Shaping a nanobody against the sulfur carrier protein TusA

The nanobody covered a mostly helical face of TusA, a sulfur carrier protein from Gammaproteobacteria. This surface combined nonpolar and aromatic side chains with several charged ones, and took in a few loop residues as well. Every structure and binding outcome described here was predicted by computation, and none was measured.

Target sequence: MVDSADSLPSCHAELDTTGLYCPEPIMLMHNKVRDMQAGEVLKVIASDPATTRDVPKFCGFLGHDLLHQCEQEGHYLYFIRLGHS

Starting nanobody sequence: EVQLLESGGGEVQPGGSLRLSCAASGFIGKILLMSWYRQAPGKQREWVSTIDDDGEIRYAESVKGRFTISRDNAKNTLYLQMSSLRAEDTAVYYCALLILDLSLRRKRGIETYWGQGTLVTVKP

Structure prediction before any mutation:
Amino acid sequence: MVDSADSLPSCHAELDTTGLYCPEPIMLMHNKVRDMQAGEVLKVIASDPATTRDVPKFCGFLGHDLLHQCEQEGHYLYFIRLGHS
Amino acid sequence: EVQLLESGGGEVQPGGSLRLSCAASGFIGKILLMSWYRQAPGKQREWVSTIDDDGEIRYAESVKGRFTISRDNAKNTLYLQMSSLRAEDTAVYYCALLILDLSLRRKRGIETYWGQGTLVTVKP
């Protein structure tokens, strides 16, 4: 089992939004989702603290599952399972 | 304050058509996503369609090919053209917005707003 930045659960795609601010991380997530399928997991890396509030709202609005969120080395990590594409 | 006003619901025969409208007002910020949802009696609310700020459109599989979402940016109005209606389309239809809130009264972030709904009844 994988359990940290180098050992986190497998994901189907990764999106780096470090250095970006609201709403850009959210809009990049939405654009990325269109290239993925329901049930797939997207790992999102962000530096904007607003994402701690925005990502859960985005997931709830579109019916995606926020499986896990954590902080690592000054960044925020989110693992999102897509409800639909 | 943000207000969403749905209209255009009513009764229709199977195979008929209706056009729903949702006029948005009172927001300070940028609309990022506009969506239609529906809820049949005794059922969970179901996502129907979304249009984003760059015009990309998505539909639930159950309505694909029968419903068309559009928006009029000058009027801040969202539309849902429904055709080939079936009994299972009977529901209260809600519009919803995901907005980048730029008001000075709260921290920058996204917010969601929901209309009160408009009833669509497809006769058996």
């Amino acid at each position: 089992m994988v359990d940290s930045a180098d050992s986190l659960p497998s994901c189907h795609a990764e999106l780096d939004t470090t250095g970006l601010y609201c709403p850009e991380p959210i809009m990049l997530m939405h654009n990325k989702v269109r290239d993925m399928q329901a049930g797939e997991v997207l790992k999102v890396i962000a530096s904007d603290p607003a994402t701690t509030r925005d990502v859960p709202k985005f997931c709830g609005f579109l019916g995606h599952d926020l499986l896990h969120q954590c902080e690592q080395e000054g960044h925020y990590l989110y693992f999102i399972r897509l409800g639909h594409s | 304050e943000v207000q969403l006003l749905e209209s255009g619901g009513g009764e229709v025969q199977p195979g008929g058509s209706l056009r729903l409208s949702c006029a948005a007002s009172g927001f300070i910020g940028k609309i990022l996503l506009m969506s239609w949802y529906r809820q049949a009696p005794g059922k969970q609310r179901e996502w129907v369609s979304t249009i984003d700020d760059d015009g990309e459109i998505r539909y639930a599989e159950s309505v694909k090919g029968r419903f068309t979402i559009s928006r009029d940016n000058a009027k801040n109005t969202l539309y849902l053209q429904m055709s080939s209606l079936r009994a299972e389309d009977t529901a209260v239809y809600y519009c919803a917005l995901l907005i980048l809130d730029l008001s000075l009264r709260r921290k920058r972030g996204i917010e969601t707003y929901w209309g009160q709904g408009t009833l669509v009844t497809v006769k058996p």

Residues are numbered sequentially along each chain, without an antibody numbering scheme. At the start, the binder's Leu33, Ser35, Ala96, Leu98 and Thr112 gathered around the target's Phe61. The binder's CDR2 loop faced the target's His30 and Arg34, while CDR3 reached Cys22, Pro23, Arg53, Asp54 and Lys57. Each mutant was made from the running best and compared with it, and only improvements were kept.

The first mutant changed Ile110 to His in CDR3, and by the model it was far less likely to bind. Isoleucine had rested against the target's Asp54 and Lys57, with backbone hydrogen bonds to both. With histidine, the nanobody could not be placed reliably, which suggested that a flat, polar ring was a poor substitute for a branched hydrocarbon.

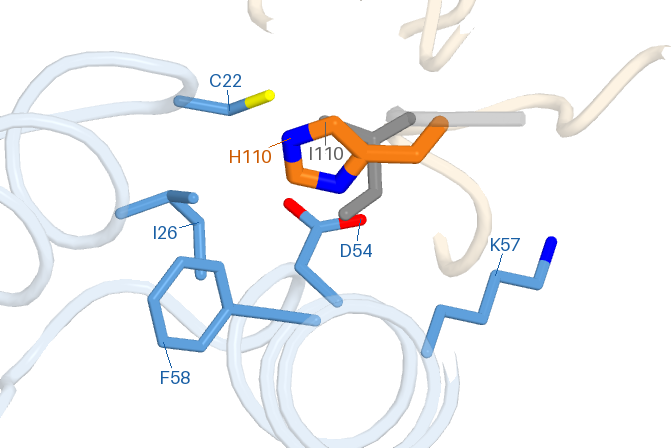
Ile110 to His, laid onto the earlier pose near Ile26, Asp54 and Lys57, with the old side chain gray, the new one orange and target residues blue. Only one of the repeated predictions is pictured each time, with dashes for its possible hydrogen bonds; a bond that most other predictions lack is treated as absent in the text.

Changing Thr112 to Val, also in CDR3, made binding more likely in the model. Threonine had touched the target's Phe61, and valine touched both Phe61 and Lys57, although the binder's Leu33 lost contact with the target's Leu62. Valine has a methyl where threonine has a hydroxyl, which probably suited the aromatic ring and the hydrocarbon stem of the lysine. This mutant became the running best.

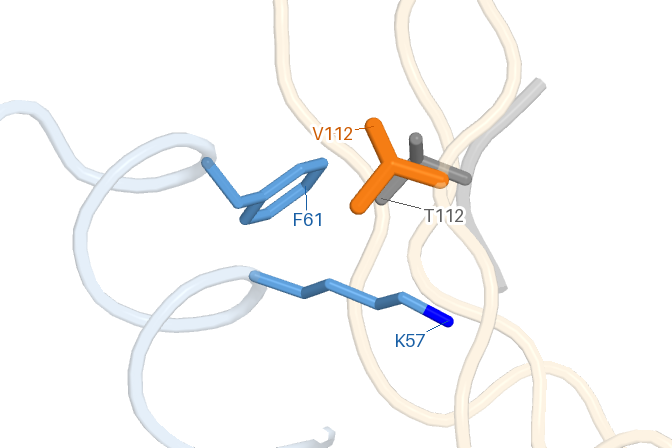
Thr112 to Val, with the target's Lys57 and Phe61.

With Ile110 changed to Asp, the predicted chance of binding fell sharply. In the running best, isoleucine lay against the target's Ile26 and Phe58 as well as Asp54 and Lys57. The mutant gave no trustworthy arrangement, plausibly because it put a negative charge among nonpolar groups and beside another aspartate.

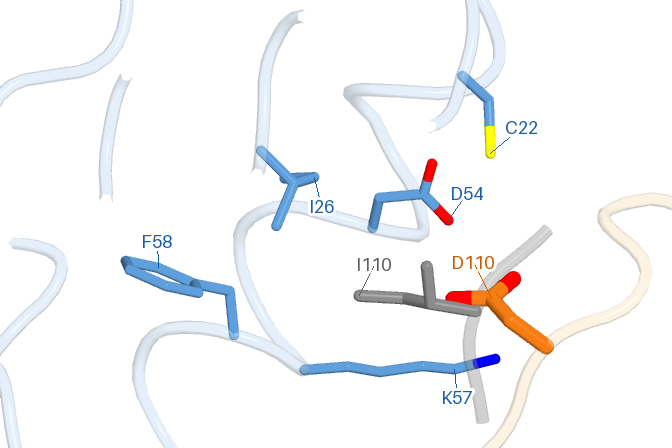
Ile110 to Asp, laid onto the earlier pose among the target's Ile26, Asp54, Lys57 and Phe58.

In CDR2, Glu56 to Tyr gave a mutant that the model found more likely to bind. Glutamate had formed a salt bridge with the target's Arg34, whereas tyrosine simply lay against it. An aromatic ring offers a broad surface to arginine, which may have outweighed the lost charge pair, though several contacts elsewhere also shifted. Tyr56 was carried forward with Val112.

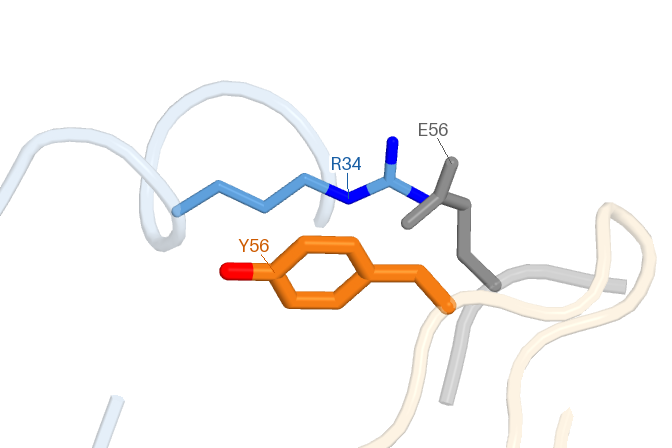
Glu56 to Tyr, beside the target's Arg34.

Nearby, Asp52 to Glu left the nanobody much less likely to bind, by the model. Both acids made a hydrogen bond to the target's His30 and a salt bridge with Arg34, so the local contacts did not explain so large a drop. The longer chain also pressed on His30 and may have nudged the binder, whose Ile110 lost touch with the target's Ile26.

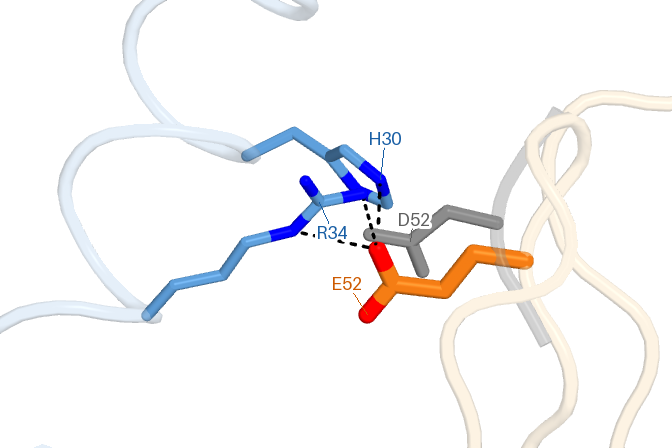
Asp52 to Glu, with the target's His30 and Arg34.

Arg108 to Tyr in CDR3 left the modelled likelihood of binding about the same. Arginine had only grazed the target's Cys22, Pro23 and Arg53, and tyrosine only grazed Ala50 and Arg53. Neither appeared to contribute much in these poses, and arginine stayed.

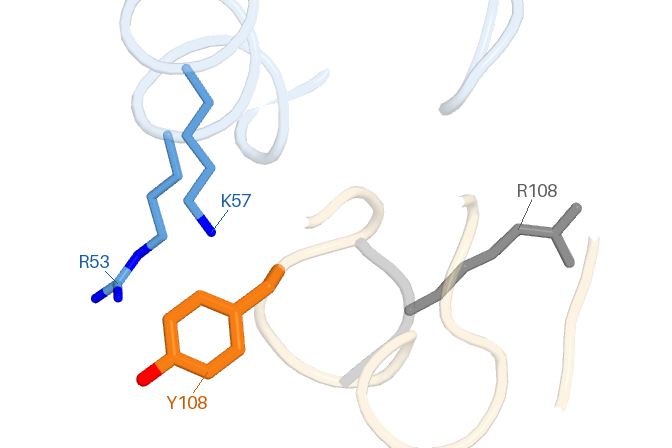
Arg108 to Tyr, with the old binder laid onto the new pose near the target's Arg53 and Lys57.

Ile110 to Asp was tried again, now alongside Tyr56, and the model judged it far less likely to bind. Isoleucine's contacts with the target's Ile26, Asp54 and Lys57 gave way to an uncertain placement. The improvement in CDR2 evidently could not make up for a carboxylate here.

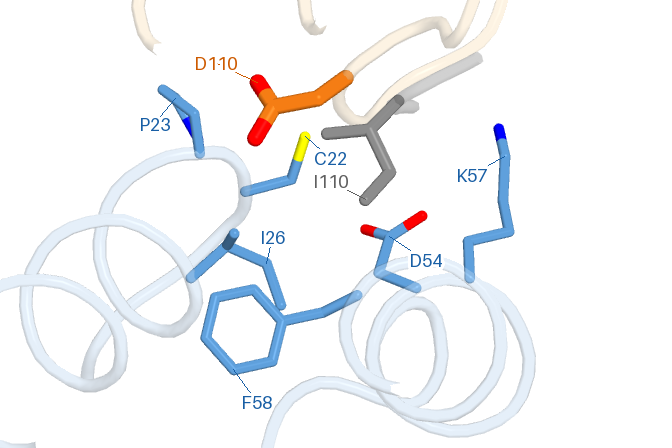
Ile110 to Asp, with target residues including Ile26, Asp54, Lys57 and Phe58.

Trimming Ile110 to Ala also made predicted binding far less likely, and no dependable pose emerged. Alanine could in principle make the same backbone hydrogen bonds to the target's Asp54 and Lys57, so the result implied that the bulk of the side chain mattered too.

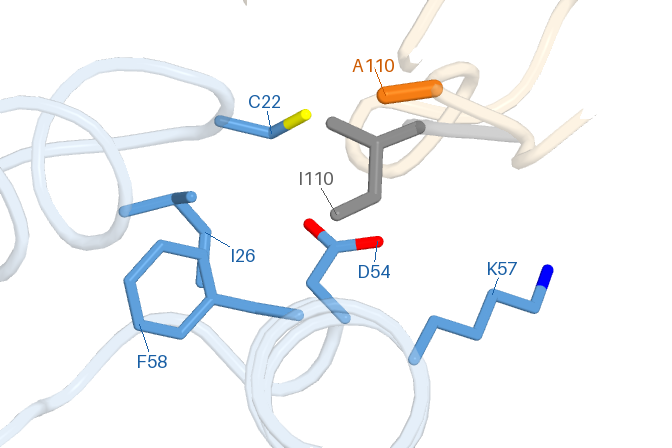
Ile110 to Ala, laid onto the earlier pose near the target's Ile26, Asp54 and Lys57.

In CDR1, Leu33 to Phe lowered the computed chance of binding. Leucine had touched the target's His30, Phe58, Phe61 and Leu62. Phenylalanine kept the first three and traded Leu62 for Met27, while the binder's Ile110 came away from the target's Ile26. The larger, stiffer ring perhaps fitted only at a cost to the surrounding packing.

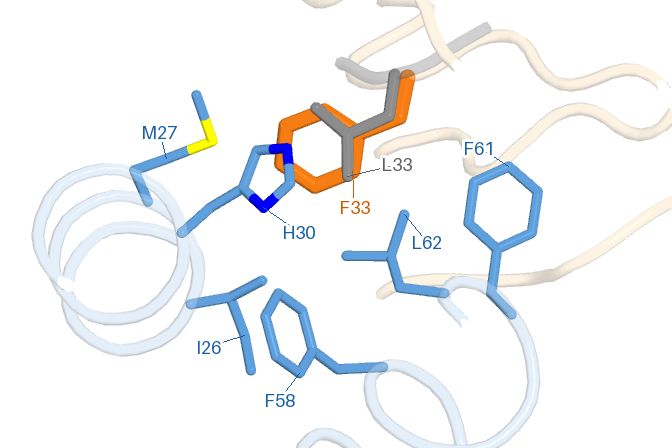
Leu33 to Phe, among the target's Met27, His30, Phe58, Phe61 and Leu62.

The mutant with Leu33 changed to Arg was far less likely to bind, according to the model. Leucine's four neighbors on the target were largely nonpolar, and with arginine no convincing complex formed. Burying a long, charged side chain among them was probably too costly.

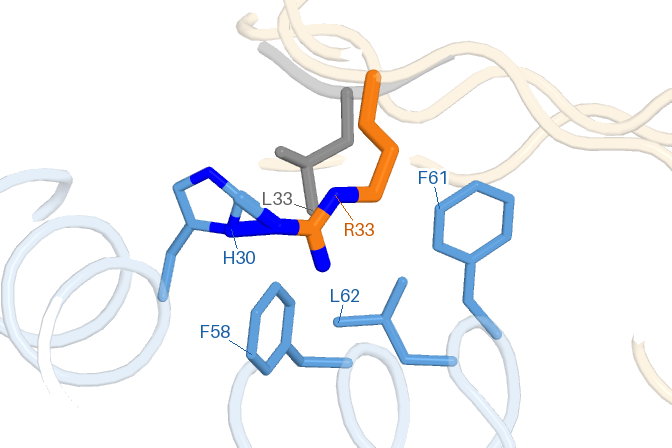
Leu33 to Arg, with the target's His30, Phe58, Phe61 and Leu62.

After Leu100 to Glu in CDR3, the model rated binding about as likely as before. Either side chain leaned on the target's Pro23, and a few contacts elsewhere were gained or lost. Tolerance of a charge suggested a position partly open to water. The running best kept leucine.

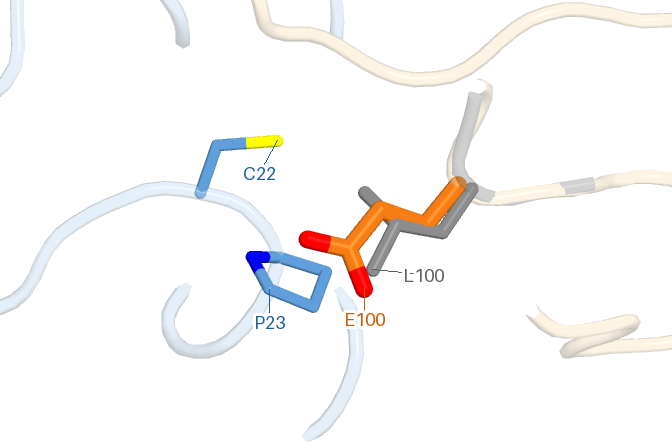
Leu100 to Glu, beside the target's Cys22 and Pro23.

Asp52 to Asn made the nanobody less likely to bind in the prediction. Asparagine preserved the hydrogen bond to the target's His30 but, being neutral, lost the salt bridge with Arg34. Taken with the glutamate mutant, this suggested that the position needed both the charge and the short reach of aspartate.

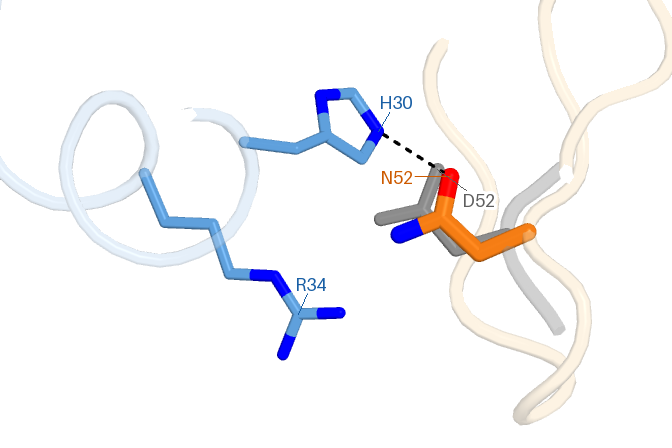
Asp52 to Asn, with the target's His30 and Arg34.

At the base of CDR3, Leu97 to Met reduced the modelled likelihood of binding. Both residues merely brushed the target's Phe61, so direct contact offered no explanation. The binder's Ile110 stopped packing against the target's Lys57, hinting at an indirect effect on the loop.

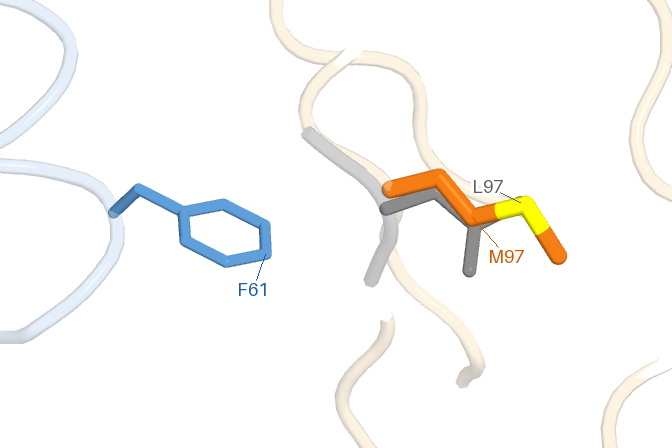
Leu97 to Met, near the target's Phe61.

By the model, changing Ile110 to Met made binding less likely. Methionine still touched the target's Ile26 and Asp54 and reached Cys22 and Pro23, but the packing against Lys57 and the backbone hydrogen bond to Asp54 were gone. Its nonpolar bulk may explain why it cost less than histidine, aspartate or alanine, while its unbranched shape seemed a poorer fit than isoleucine's.

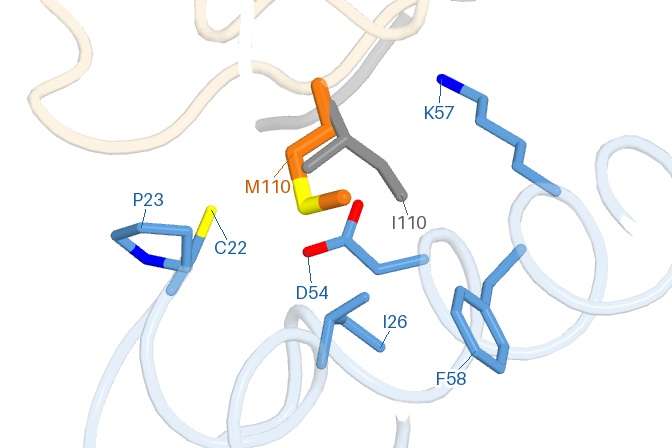
Ile110 to Met, among the target's Cys22, Pro23, Ile26, Asp54 and Lys57.

Val112 to Trp cut the predicted chance of binding steeply. Valine had sat against the target's Phe61, and the tryptophan mutant could not be positioned with any certainty. Since both threonine and valine had fitted, the double ring was most likely too large.

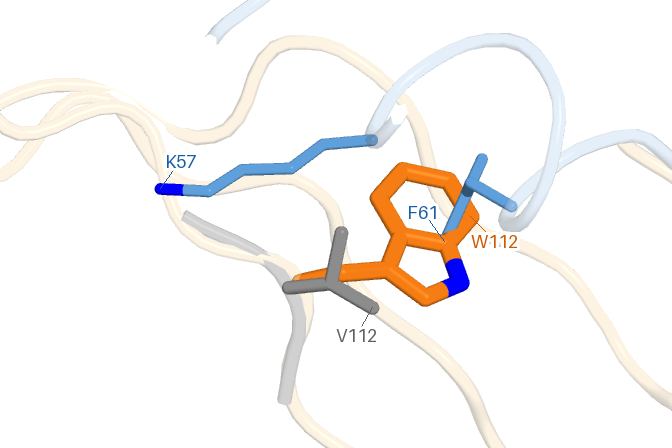
Val112 to Trp, laid onto the earlier pose beside the target's Lys57 and Phe61.

With Leu98 changed to Thr in CDR3, the model found binding much less likely. Leucine had covered part of the target's Phe61, and the mutant had no reliable pose. A shorter, more polar side chain presumably left a gap beside that ring.

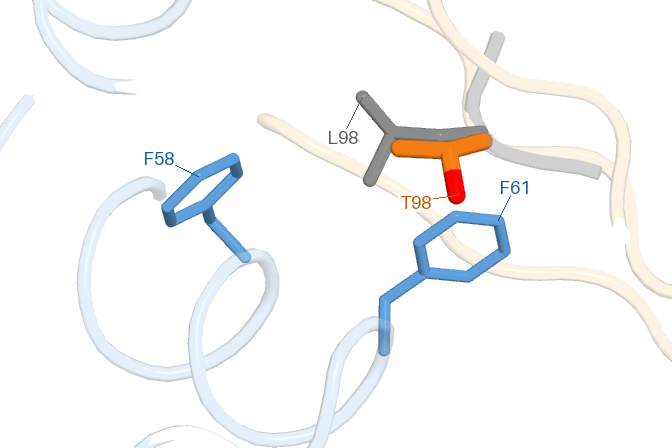
Leu98 to Thr, laid onto the earlier pose near the target's Phe58 and Phe61.

Lys107 to Pro in CDR3 raised the computed likelihood of binding. Each residue made only glancing contact with the target's Arg53, so no new contact accounted for the gain. Proline may have steadied the loop, and removing a positive charge near the arginine may also have helped. Pro107 joined Tyr56 and Val112 in the running best.

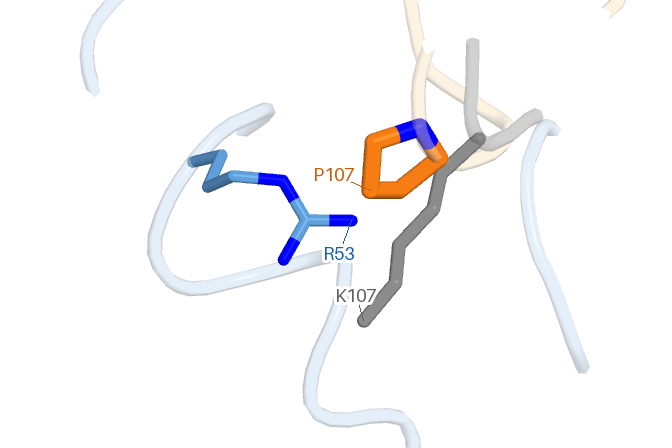
Lys107 to Pro, near the target's Arg53.

Changing Tyr56 to Glu, its starting residue, made the nanobody far less likely to bind, by the model. Glutamate still touched the target's Arg34, this time without a salt bridge. The binder's Arg58 also lost its hydrogen bond to the target's His30 and its contact with Ser85, so tyrosine may have supported this neighbor as well. Tyr56 was retained.

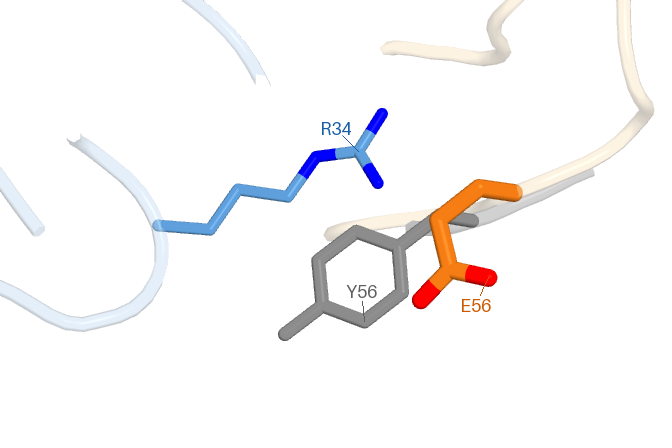
Tyr56 to Glu, beside the target's Arg34.

The best design overall combined Glu56 to Tyr, Lys107 to Pro and Thr112 to Val. By the model it was far more likely to bind than the starting nanobody, and its interface was predicted with confidence.

Final nanobody sequence: EVQLLESGGGEVQPGGSLRLSCAASGFIGKILLMSWYRQAPGKQREWVSTIDDDGYIRYAESVKGRFTISRDNAKNTLYLQMSSLRAEDTAVYYCALLILDLSLRRPRGIEVYWGQGTLVTVKP

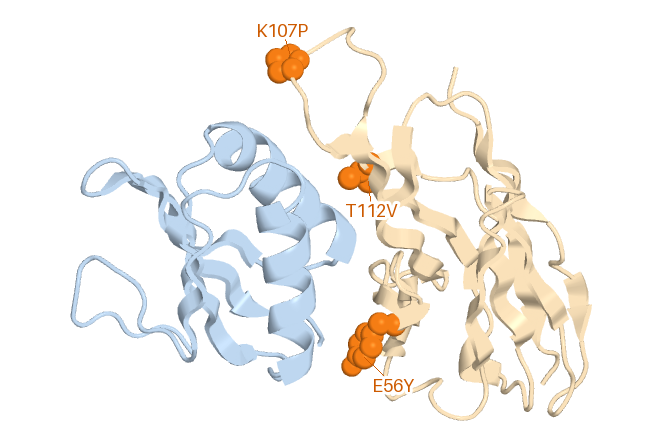
The whole final complex, with the target pale blue, the binder pale orange and the side chains that differ from the start as orange spheres.

Against this face of TusA, the predictions favored a closely fitted, largely nonpolar surround for the target's Phe61, with leucine at binder positions 33 and 98 and a small valine at 112. They favored isoleucine at 110 over every replacement tried, its side chain meeting the target's Ile26 and Phe58 and its backbone bonding to Asp54 and Lys57. Opposite the target's His30 and Arg34, they preferred a short acid at binder position 52 and an aromatic ring at 56. Within CDR3, proline was preferred to lysine at 107 and leucine to methionine at 97, while positions 100 and 108 each tolerated the one alternative tried. The changes to avoid, by the model, were charged or polar side chains at 33, 98 and 110, large rings at 33 and 112, loss of bulk at 110, and lengthening or neutralizing Asp52.